# A minibinder on acetolactate synthase, change by change

The surface covered here is a patch of strands and loops, with one helix residue beside it. It mixes exposed aromatic rings with acidic, basic and amide side chains, so a binder must satisfy both greasy and polar neighbors. The target is acetolactate synthase from Alphaproteobacteria, possibly a single domain of it. The binder is an 80-residue minibinder.

All structures and effects described here are computed from modelled interfaces, not measured in the laboratory; whether any design really binds is unknown.

Target sequence: MALPSGRLVTFHDSIRDDAGETLRFRFLEPDLGMVVEFVPYASLEADMRFLCEIYALDRLDGAASTQIFISISDRPVEFGTQDPDAAQVFEAYRPEDGACIWEGF

Starting binder: MSKKEFKFRVERIMDKLGLSEEEQKDVLRIARENLFGDGNVLKNLLETEEDRKAVKEFLEALKEKGYTKVYEALKKEFFQ

Computed backbone of the complex, before any changes:
Amino acid sequence: MALPSGRLVTFHDSIRDDAGETLRFRFLEPDLGMVVEFVPYASLEADMRFLCEIYALDRLDGAASTQIFISISDRPVEFGTQDPDAAQVFEAYRPEDGACIWEGF
Amino acid sequence: MSKKEFKFRVERIMDKLGLSEEEQKDVLRIARENLFGDGNVLKNLLETEEDRKAVKEFLEALKEKGYTKVYEALKKEFFQ
């Protein structure tokens, strides 16, 4: 799917985390390692908010206090493990009135 | 302690210390990077020695980045 920046990402999977209070939507961008070196982080953050608003908000299970994590990785990483060679960025949001509000964590 | 309680206490302390909105966002990003990535699935903070170690590492990252007042206040809050 195309990002506002013109870059392409592929949806990988979604994870319902801890007691169902968090949904993680994980995307792939093979060139991310290079992207993080040359693209300002504010642009990456805007792209992740876009993914939250366009992709994730339509895929909530109706839970009123669901928190959303959006991640982009250069490779599939097994959830619950660390891969020190993987490039990854991620942000957390709260859905509110059709928008994603940034939360940090 | 739950993630919600942990965040509430961190935010309360940042407000009390008068951190700007940008400084508060930076502290929260440091916490996210040290505690809440795909490989760090912390469900309850400060309950095991490993949870406590991870939070101590987050605090040391704050000190290293110059957030010394926040470091000292959170150290007192969580380890006093």

On the target, the strands supply Asp17, Arg24, Gln67, Phe69, Gln88, Phe90, Glu91, Ala92 and Trp102. Loops add Asp18, Val77, Phe79, Gly80, Thr81, Gln82, Glu103, Gly104 and Phe105, and a helix adds Tyr41. The binder meets them with its first two helices and the loop after the second. Each round changes the parent, which is the best design so far.

## 1. Round 1: positions 3, 25 and 36

Q: In the starting design, what follows from lysine 3 to glutamate, lysine 25 to glutamine and phenylalanine 36 to methionine?

A: The trio is predicted to bind far more weakly, so the parent stays. In the parent, binder Lys3 hydrogen-bonds to target Gln67 and lies against Phe105, Lys25 rests on Trp102, and Phe36 covers Phe105 while its backbone bonds to Arg24. The model cannot place the new side chains reliably. One likely factor is the loss of Phe36's aromatic ring beside Phe105, but the three changes cannot be separated.

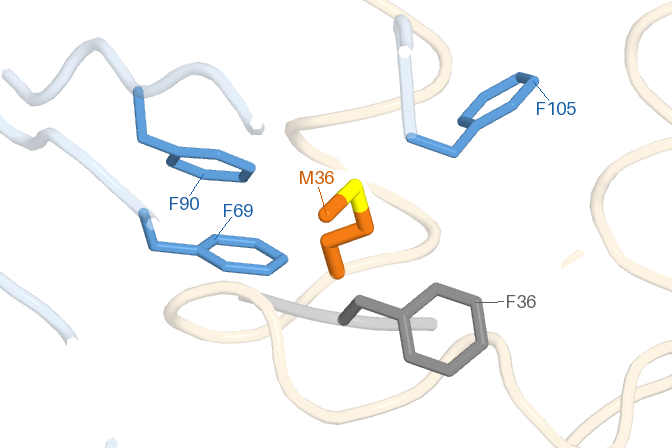
Close-up of phenylalanine 36 to methionine near target Phe69, Phe90 and Phe105, with the old side chain gray, the new one orange and the target's residues blue. Throughout, dashed lines are the polar contacts of just the one model drawn; some don't hold up in repeat predictions, and the text doesn't count them.

## 2. Round 2: positions 3, 31 and 32

Q: What if the parent takes lysine 3 to glutamine, alanine 31 to serine and arginine 32 to glutamate?

A: Predicted affinity decreases greatly, and the parent is kept. Binder Arg32, on helix 2, forms a salt bridge with target Glu91, and its side chain hydrogen-bonds to the backbone of Phe90 and Gly104. Ala31 touches Phe105, as does Lys3. None of the replacements has a dependable modelled position. Glutamate at 32 would put a negative charge near Glu91, which probably hurts, though the other two changes may contribute.

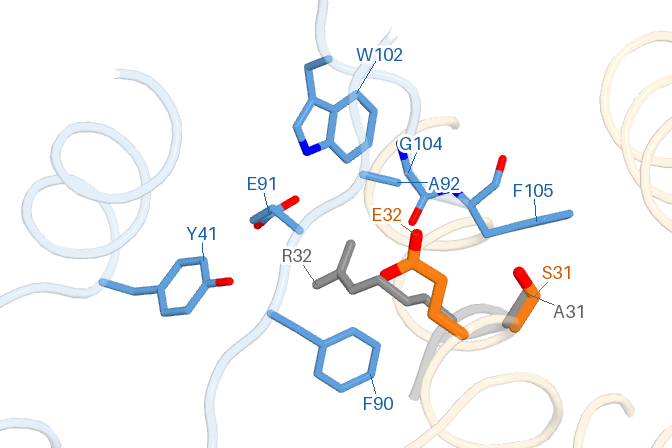
Close-up of arginine 32 to glutamate and alanine 31 to serine, laid onto the earlier design's pose, with target Tyr41, Phe90, Glu91, Ala92, Trp102, Gly104 and Phe105.

## 3. Round 3: positions 28 and 33

Q: How does the parent respond to leucine 28 to glutamine and glutamate 33 to lysine?

A: This pair is a poorer predicted binder, and neither change is carried forward. Binder Leu28 sits on helix 2 against target Trp102 and Phe105, while Glu33 only grazes Phe90. The model is unsure where both new side chains go. Polar glutamine is probably a poor substitute for leucine between aromatic neighbors, but lysine 33 could share the blame.

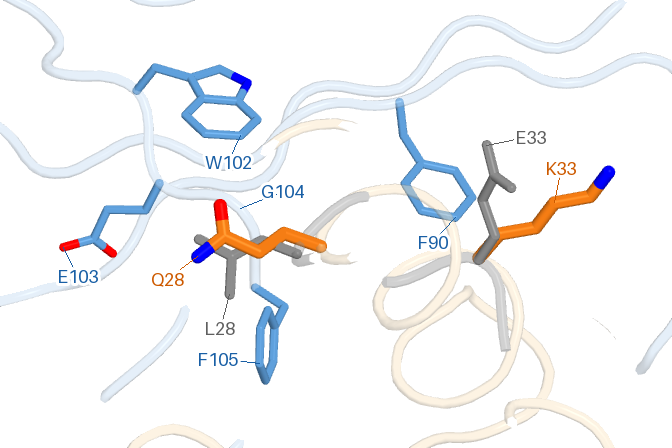
Close-up of leucine 28 to glutamine and glutamate 33 to lysine, with target Phe90, Trp102, Glu103, Gly104 and Phe105.

## 4. Round 4: positions 4, 29 and 42

Q: What do lysine 4 to phenylalanine, arginine 29 to tyrosine and leucine 42 to phenylalanine do to the parent?

A: Together they are predicted to weaken binding by a large margin, leaving the parent in place. Only binder Arg29, on helix 2, has a steady contact to lose: a salt bridge with target Glu45. Lys4 and Leu42 have none. Tyrosine lacks the positive charge that pairs with Glu45, a plausible part of the loss. The variant's interface is too uncertain to say more.

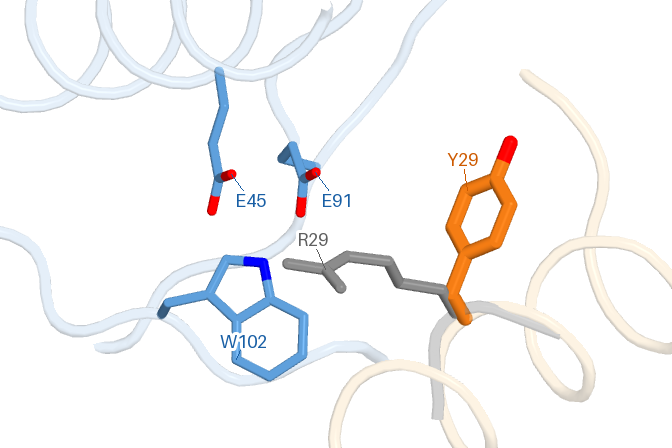
Close-up of arginine 29 to tyrosine, laid onto the earlier design's pose, with target Glu45, Glu91 and Trp102.

## 5. Round 5: positions 21 and 38

Q: What happens with glutamate 21 to lysine and aspartate 38 to asparagine?

A: The pair is predicted to bind more tightly, and both changes pass into the new parent. Binder Asp38, in the loop after helix 2, starts with salt bridges to target Arg24 and Arg26, contact with Phe79, and hydrogen bonds to Gly80 and Gln88. Asn38 gives up the salt bridges and Phe79. It keeps the bonds to Gly80 and Gln88, adds a side-chain bond to the backbone of Thr81, and touches Phe90. The backbone of neighboring Gly37 now bonds to Arg24.

Some contacts elsewhere disappear, including Asn40's bond to Gln82. A neutral amide may suit this polar pocket, but residue 21 touches nothing steadily before or after, and its share is unknown.

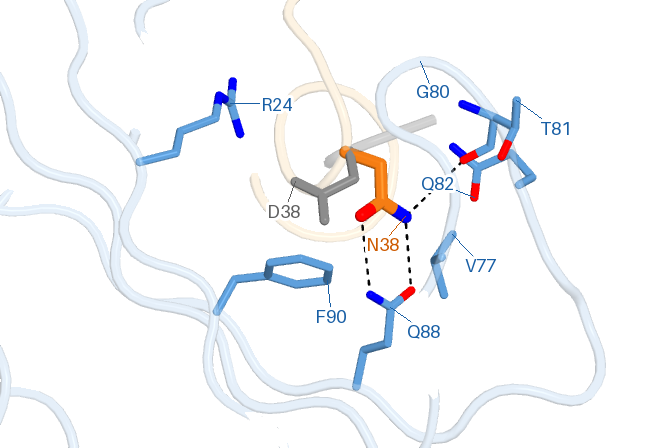
Close-up of aspartate 38 to asparagine, with target Arg24, Val77, Gly80, Thr81, Gln82, Gln88 and Phe90.

## 6. Round 6: positions 38 and 40

Q: Starting from the new parent, what do asparagine 38 to arginine and asparagine 40 to alanine do?

A: They are predicted to impair binding, so Asn38 and Asn40 remain. Arg38 keeps contact with target Phe90 but loses the hydrogen bonds to Gly80, Thr81 and Gln88. Gly37's backbone bond to Arg24 goes too. Asn40 only brushes Asp17, Asp18 and Arg24, and Ala40 touches nothing steadily. Binder Arg32 regains Gly104, which evidently does not compensate. The long, charged arginine seems a poor stand-in for the compact amide, though alanine 40 may also cost something.

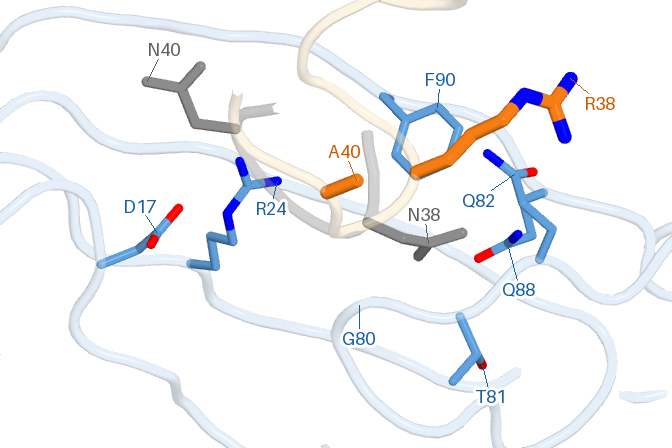
Close-up of asparagine 38 to arginine and asparagine 40 to alanine, with target Asp17, Arg24, Gly80, Thr81, Gln82, Gln88 and Phe90.

## 7. Round 7: positions 28, 38 and 43

Q: Can the parent accommodate leucine 28 to tryptophan, asparagine 38 to tyrosine and lysine 43 to histidine?

A: Predicted binding becomes far weaker, and the parent is unchanged. Its Leu28 lies against target Trp102, Gly104 and Phe105; Asn38 holds its bonds to Gly80, Thr81 and Gln88; Lys43 merely skims Asp18. No replacement settles into a credible position. Tryptophan and tyrosine are both much larger than what they replace, so crowding is a reasonable guess, but the round cannot say at which site.

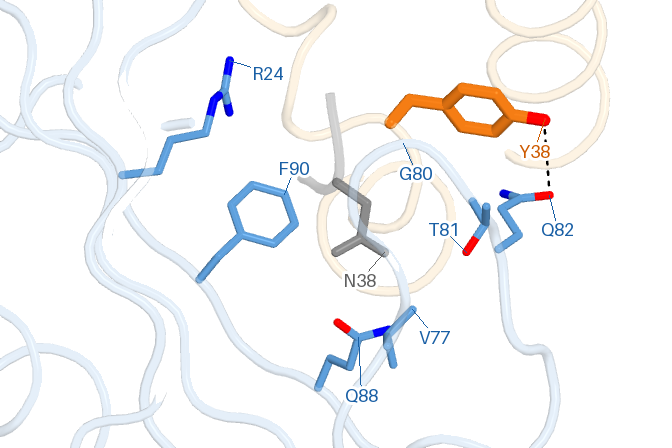
Close-up of asparagine 38 to tyrosine, with target Arg24, Val77, Gly80, Thr81, Gln82, Gln88 and Phe90.

## 8. Round 8: positions 3, 36 and 37

Q: What is the effect of lysine 3 to glutamine, phenylalanine 36 to isoleucine and glycine 37 to serine?

A: The variant is a much poorer predicted binder, and all three changes are dropped. In this parent, binder Lys3 makes a salt bridge with target Asp18 as well as its bond to Gln67. Phe36 rests on Phe69 and Phe105, and the backbones of Phe36 and Gly37 both bond to Arg24. Those contacts cannot be confirmed in the variant. Glutamine has no charge to pair with Asp18, and isoleucine has no ring; either could matter.

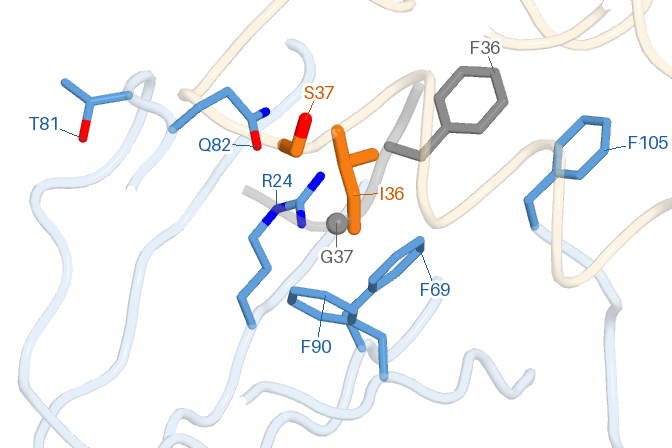
Close-up of phenylalanine 36 to isoleucine and glycine 37 to serine, laid onto the earlier design's pose, with target Arg24, Phe69, Thr81, Gln82, Phe90 and Phe105.

## 9. Round 9: positions 6 and 32

Q: How does the parent fare with phenylalanine 6 to valine and arginine 32 to glutamine?

A: It is predicted to lose a great deal of affinity, so both original residues stay. Binder Phe6, on helix 1, covers target Phe105. Arg32 bonds to Tyr41 and to the backbone of Phe90 and Gly104, pairs with Glu91, and touches Phe69, Phe90 and Phe105. The new interface is not modelled with any certainty. Glutamine is polar but uncharged, so it cannot keep the salt bridge to Glu91. Valine's smaller surface may add to the loss.

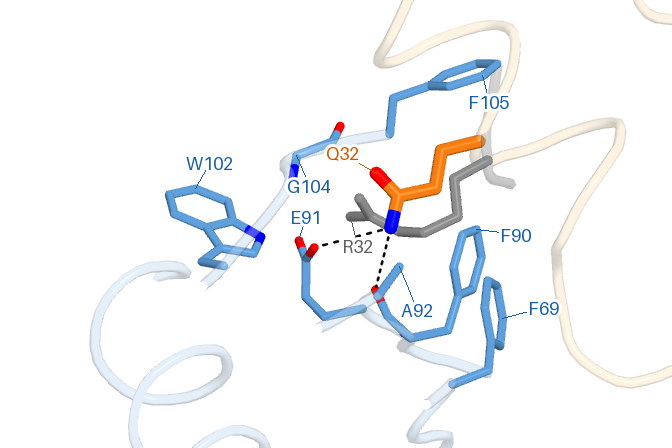
Close-up of arginine 32 to glutamine, with target Phe69, Phe90, Glu91, Ala92, Trp102, Gly104 and Phe105.

## 10. Round 10: positions 37 and 40

Q: What becomes of the parent with glycine 37 to tyrosine and asparagine 40 to glutamine?

A: Binding is predicted to weaken severely, and the parent stands. Gly37's backbone bonds to target Arg24, while Asn40 has only passing contact with Asp17, Asp18 and Arg24. Neither new residue can be located with assurance. Tyrosine adds a large side chain where glycine has none, which may disturb the loop, but the effect of glutamine 40 is not isolated.

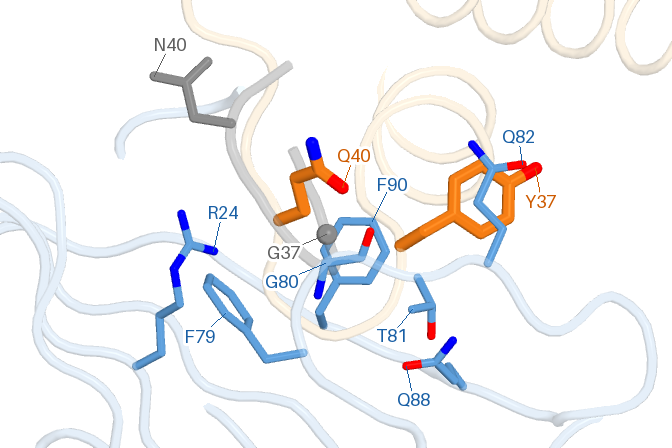
Close-up of glycine 37 to tyrosine and asparagine 40 to glutamine, with target Arg24, Phe79, Gly80, Thr81, Gln82, Gln88 and Phe90.

## 11. Round 11: positions 36 and 69

Q: Does the parent tolerate phenylalanine 36 to tyrosine with lysine 69 to aspartate?

A: The model says no: the pair is a far poorer predicted binder and is not kept. Binder Phe36 covers target Phe69 and Phe105, whereas Lys69, on helix 4, has no steady contact. The variant's contacts remain unresolved. Tyrosine keeps the ring but adds a polar hydroxyl, which may be unwelcome near two phenylalanines. The charge reversal at 69 could still play a part away from the interface.

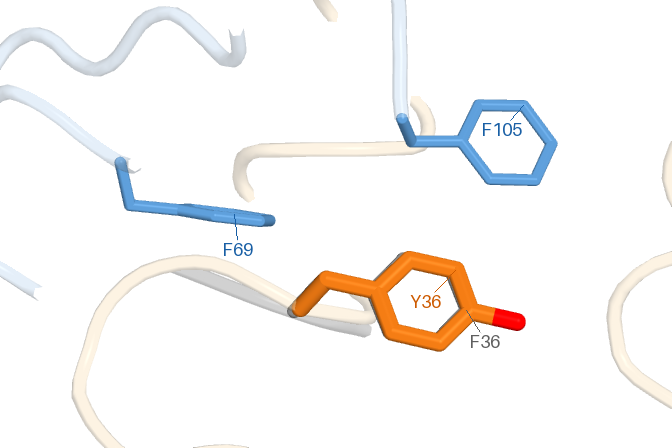
Close-up of phenylalanine 36 to tyrosine, with target Phe69 and Phe105.

## 12. Round 12: positions 25 and 36

Q: What do lysine 25 to arginine and phenylalanine 36 to threonine bring?

A: A large drop in predicted affinity, so the parent continues as it is. Binder Lys25 rests on target Trp102, and Phe36 on Phe69 and Phe105. Neither replacement finds a convincing place in the model. Threonine is small and partly polar, so it probably covers the two phenylalanines poorly. Arginine preserves the charge at 25, yet its own effect is hidden.

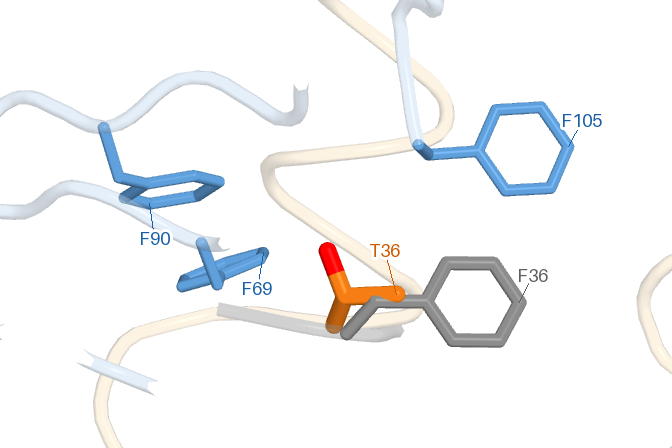
Close-up of phenylalanine 36 to threonine, with target Phe69, Phe90 and Phe105.

## 13. Round 13: positions 7 and 38

Q: What if lysine 7 becomes arginine and asparagine 38 becomes serine?

A: The result is predicted to bind far more weakly, and neither change survives. Binder Lys7, on helix 1, lies against target Phe105; Asn38 bonds to Gly80, Thr81 and Gln88 and touches Phe90. The modelled variant gives no clear replacement contacts. Serine is shorter than asparagine and lacks its amide, so it may not reach the same partners. Whether arginine 7 also hurts is open.

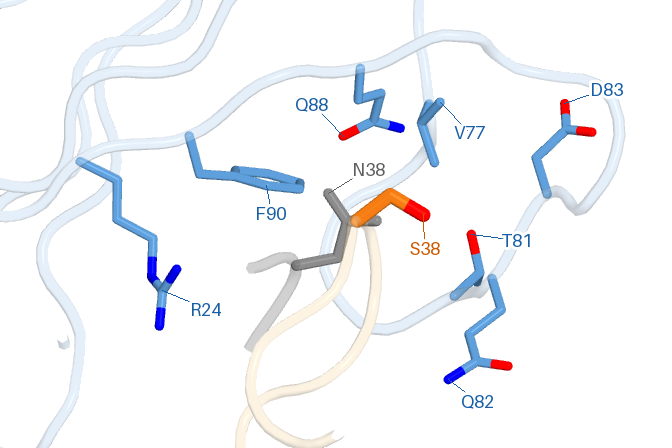
Close-up of asparagine 38 to serine, with target Arg24, Val77, Thr81, Gln82, Asp83, Gln88 and Phe90.

## 14. Round 14: positions 7 and 31

Q: How do lysine 7 to arginine and alanine 31 to tyrosine act together?

A: They are predicted to impair binding strongly; the parent keeps Lys7 and Ala31. Both of those binder residues touch target Phe105, from helix 1 and helix 2 respectively. The model leaves the new pair's contacts in doubt. Tyrosine is far bulkier than alanine and may crowd this spot, but arginine 7 is present too, so the cause is not settled.

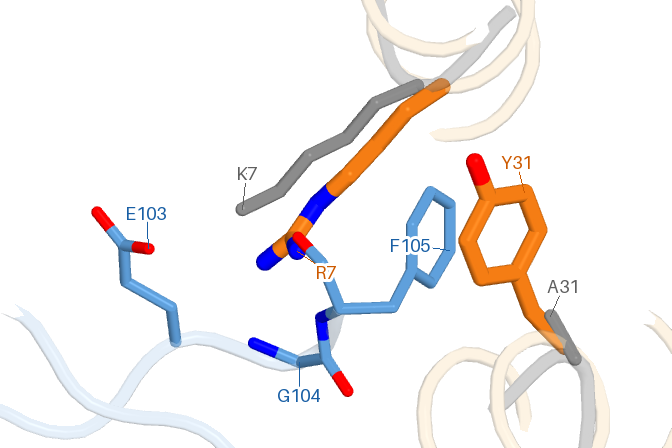
Close-up of lysine 7 to arginine and alanine 31 to tyrosine, laid onto the earlier design's pose, with target Glu103, Gly104 and Phe105.

## 15. Round 15: positions 37 and 38

Q: What follows from glycine 37 to isoleucine and asparagine 38 to phenylalanine?

A: Predicted affinity falls sharply, and the loop of the parent is retained. There, Gly37's backbone bonds to target Arg24, and Asn38 bonds to Gly80, Thr81 and Gln88. The variant offers no reliable picture of this region. Phenylalanine cannot make the side-chain hydrogen bonds that asparagine makes, a likely cost, while isoleucine 37 adds bulk of its own.

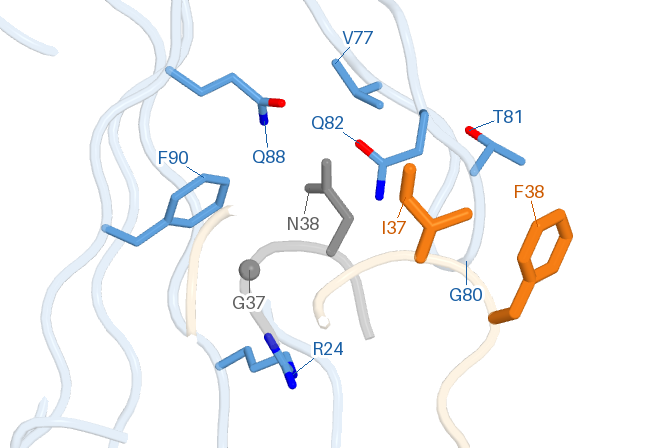
Close-up of asparagine 38 to phenylalanine and glycine 37 to isoleucine, laid onto the earlier design's pose, with target Arg24, Val77, Gly80, Thr81, Gln82, Gln88 and Phe90.

## 16. Round 16: positions 10, 31 and 33

Q: What do valine 10 to isoleucine, alanine 31 to leucine and glutamate 33 to alanine do?

A: The trio is predicted to strengthen binding by a wide margin, and all three changes enter the new parent. Binder Leu31 still lies against target Phe105, now with a larger nonpolar side chain. Ala33 settles on Phe90, which Glu33 only grazed. Arg32 regains Gly104 but gives up Phe69, and Leu28 gives up Gly104. Residue 10 has no steady contact in either design. More nonpolar character beside Phe105 and Phe90 probably helps, but the credit cannot be divided.

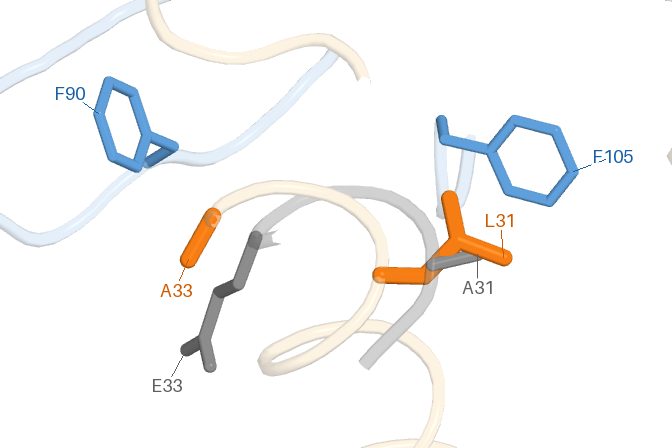
Close-up of glutamate 33 to alanine and alanine 31 to leucine, with target Phe90 and Phe105.

## 17. Round 17: positions 29 and 34

Q: In this newer parent, what do arginine 29 to lysine and asparagine 34 to tyrosine cause?

A: A much weaker predicted binder, so both are left out. Binder Arg29 now lies against target Tyr41, and Asn34 barely reaches Gln82. The variant's side chains have no trusted placement. Lysine keeps the positive charge, so charge alone does not explain the loss, and the contacts do not show which change is responsible.

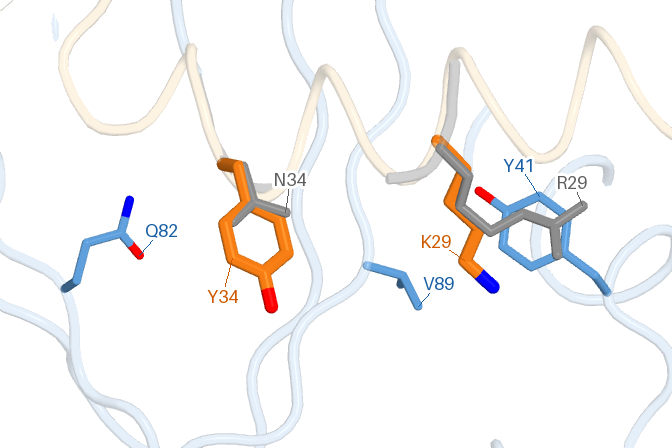
Close-up of arginine 29 to lysine and asparagine 34 to tyrosine, laid onto the earlier design's pose, with target Tyr41, Gln82 and Val89.

## 18. Round 18: positions 34 and 45

Q: And asparagine 34 to tyrosine again, this time with leucine 45 to tyrosine?

A: This pair is predicted to improve binding, and both tyrosines join the parent. Tyr34 still only brushes target Gln82, and residue 45 has no steady contact before or after. The gains appear elsewhere: binder Lys7 bonds to the backbone of Phe105, and Asn40 bonds to Asp18. How the tyrosines bring this about is not evident from the contacts. Since tyrosine 34 is acceptable here, suspicion for the previous round's loss shifts toward lysine 29, without proof.

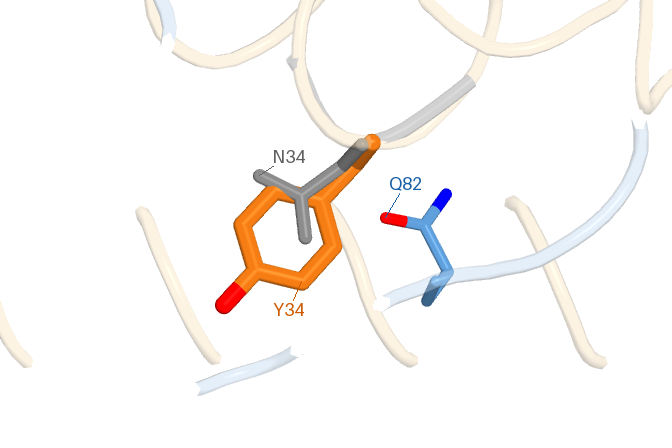
Close-up of asparagine 34 to tyrosine, with target Gln82.

## 19. Round 19: positions 6 and 36

Q: What happens to the parent with phenylalanine 6 to methionine and phenylalanine 36 to asparagine?

A: It becomes a far poorer predicted binder, and both phenylalanines stay. Binder Phe6 covers target Phe105; Phe36 covers Phe69 and Phe105, with its backbone bonded to Arg24. No sound arrangement emerges for the new residues. Polar asparagine probably suits this aromatic setting badly, while methionine 6 removes another ring.

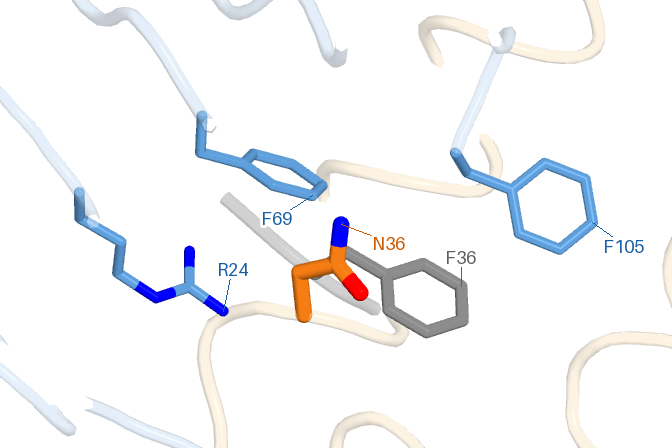
Close-up of phenylalanine 36 to asparagine, laid onto the earlier design's pose, with target Arg24, Phe69 and Phe105.

## The best design and what this target wants

The best design is the parent that emerges from round 18. It carries lysine 21, asparagine 38, isoleucine 10, leucine 31, alanine 33, tyrosine 34 and tyrosine 45, and is predicted to bind far more tightly than the start.

Final binder: MSKKEFKFRIERIMDKLGLSKEEQKDVLRILRAYLFGNGNVLKNYLETEEDRKAVKEFLEALKEKGYTKVYEALKKEFFQ

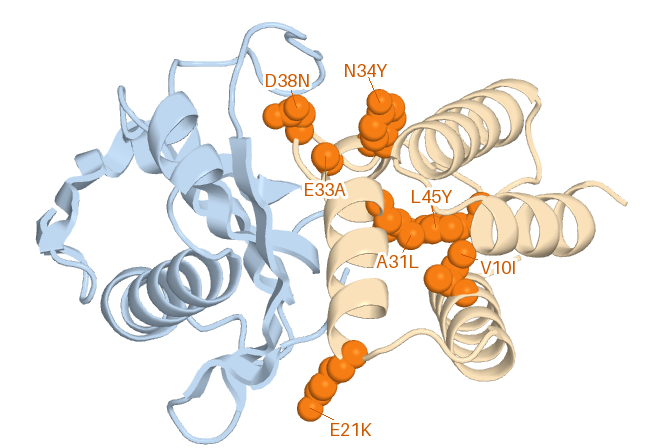
The whole final complex, with the target pale blue, the binder pale orange and the side chains that differ from the start shown as orange spheres.

The predictions favor a nonpolar center around target Phe105. Binder Phe6, Leu28, Leu31 and Phe36 all touch it, and Phe36 also covers Phe69. Every replacement tried at 36, whether nonpolar, polar or tyrosine, comes with a large predicted loss, though always alongside another change. Leucine is the favored size at 31, where serine and tyrosine appear in losing combinations. At 28, glutamine and tryptophan do too. Beside Phe90, small alanine 33 is favored over a charged residue.

Around this center, the predictions favor well-placed polar groups. Arg32 is the richest contact, pairing with Glu91 and bonding to Tyr41 and to the backbone of Phe90 and Gly104; neither glutamate nor glutamine appears to replace it. Lys3 bonds to Gln67, and Lys7 to the backbone of Glu103 and Phe105. Both are best left as lysine on this evidence, as is Lys25, although none is tested alone. Arg29 is also best kept.

In the loop, the predictions favor glycine at 37, whose backbone bonds to Arg24, and asparagine at 38, which bonds to Gly80, Gln82 and Gln88. Asparagine at 40, bonded to Asp18, also looks worth keeping. Side chains added at 37, and larger, shorter or purely nonpolar ones at 38, are best avoided. So are a negative charge facing Glu91 and polar groups set among the phenylalanines. The helpful changes at positions 10, 21, 34 and 45 lack a clear contact-based explanation, so they are weaker guides for a new design.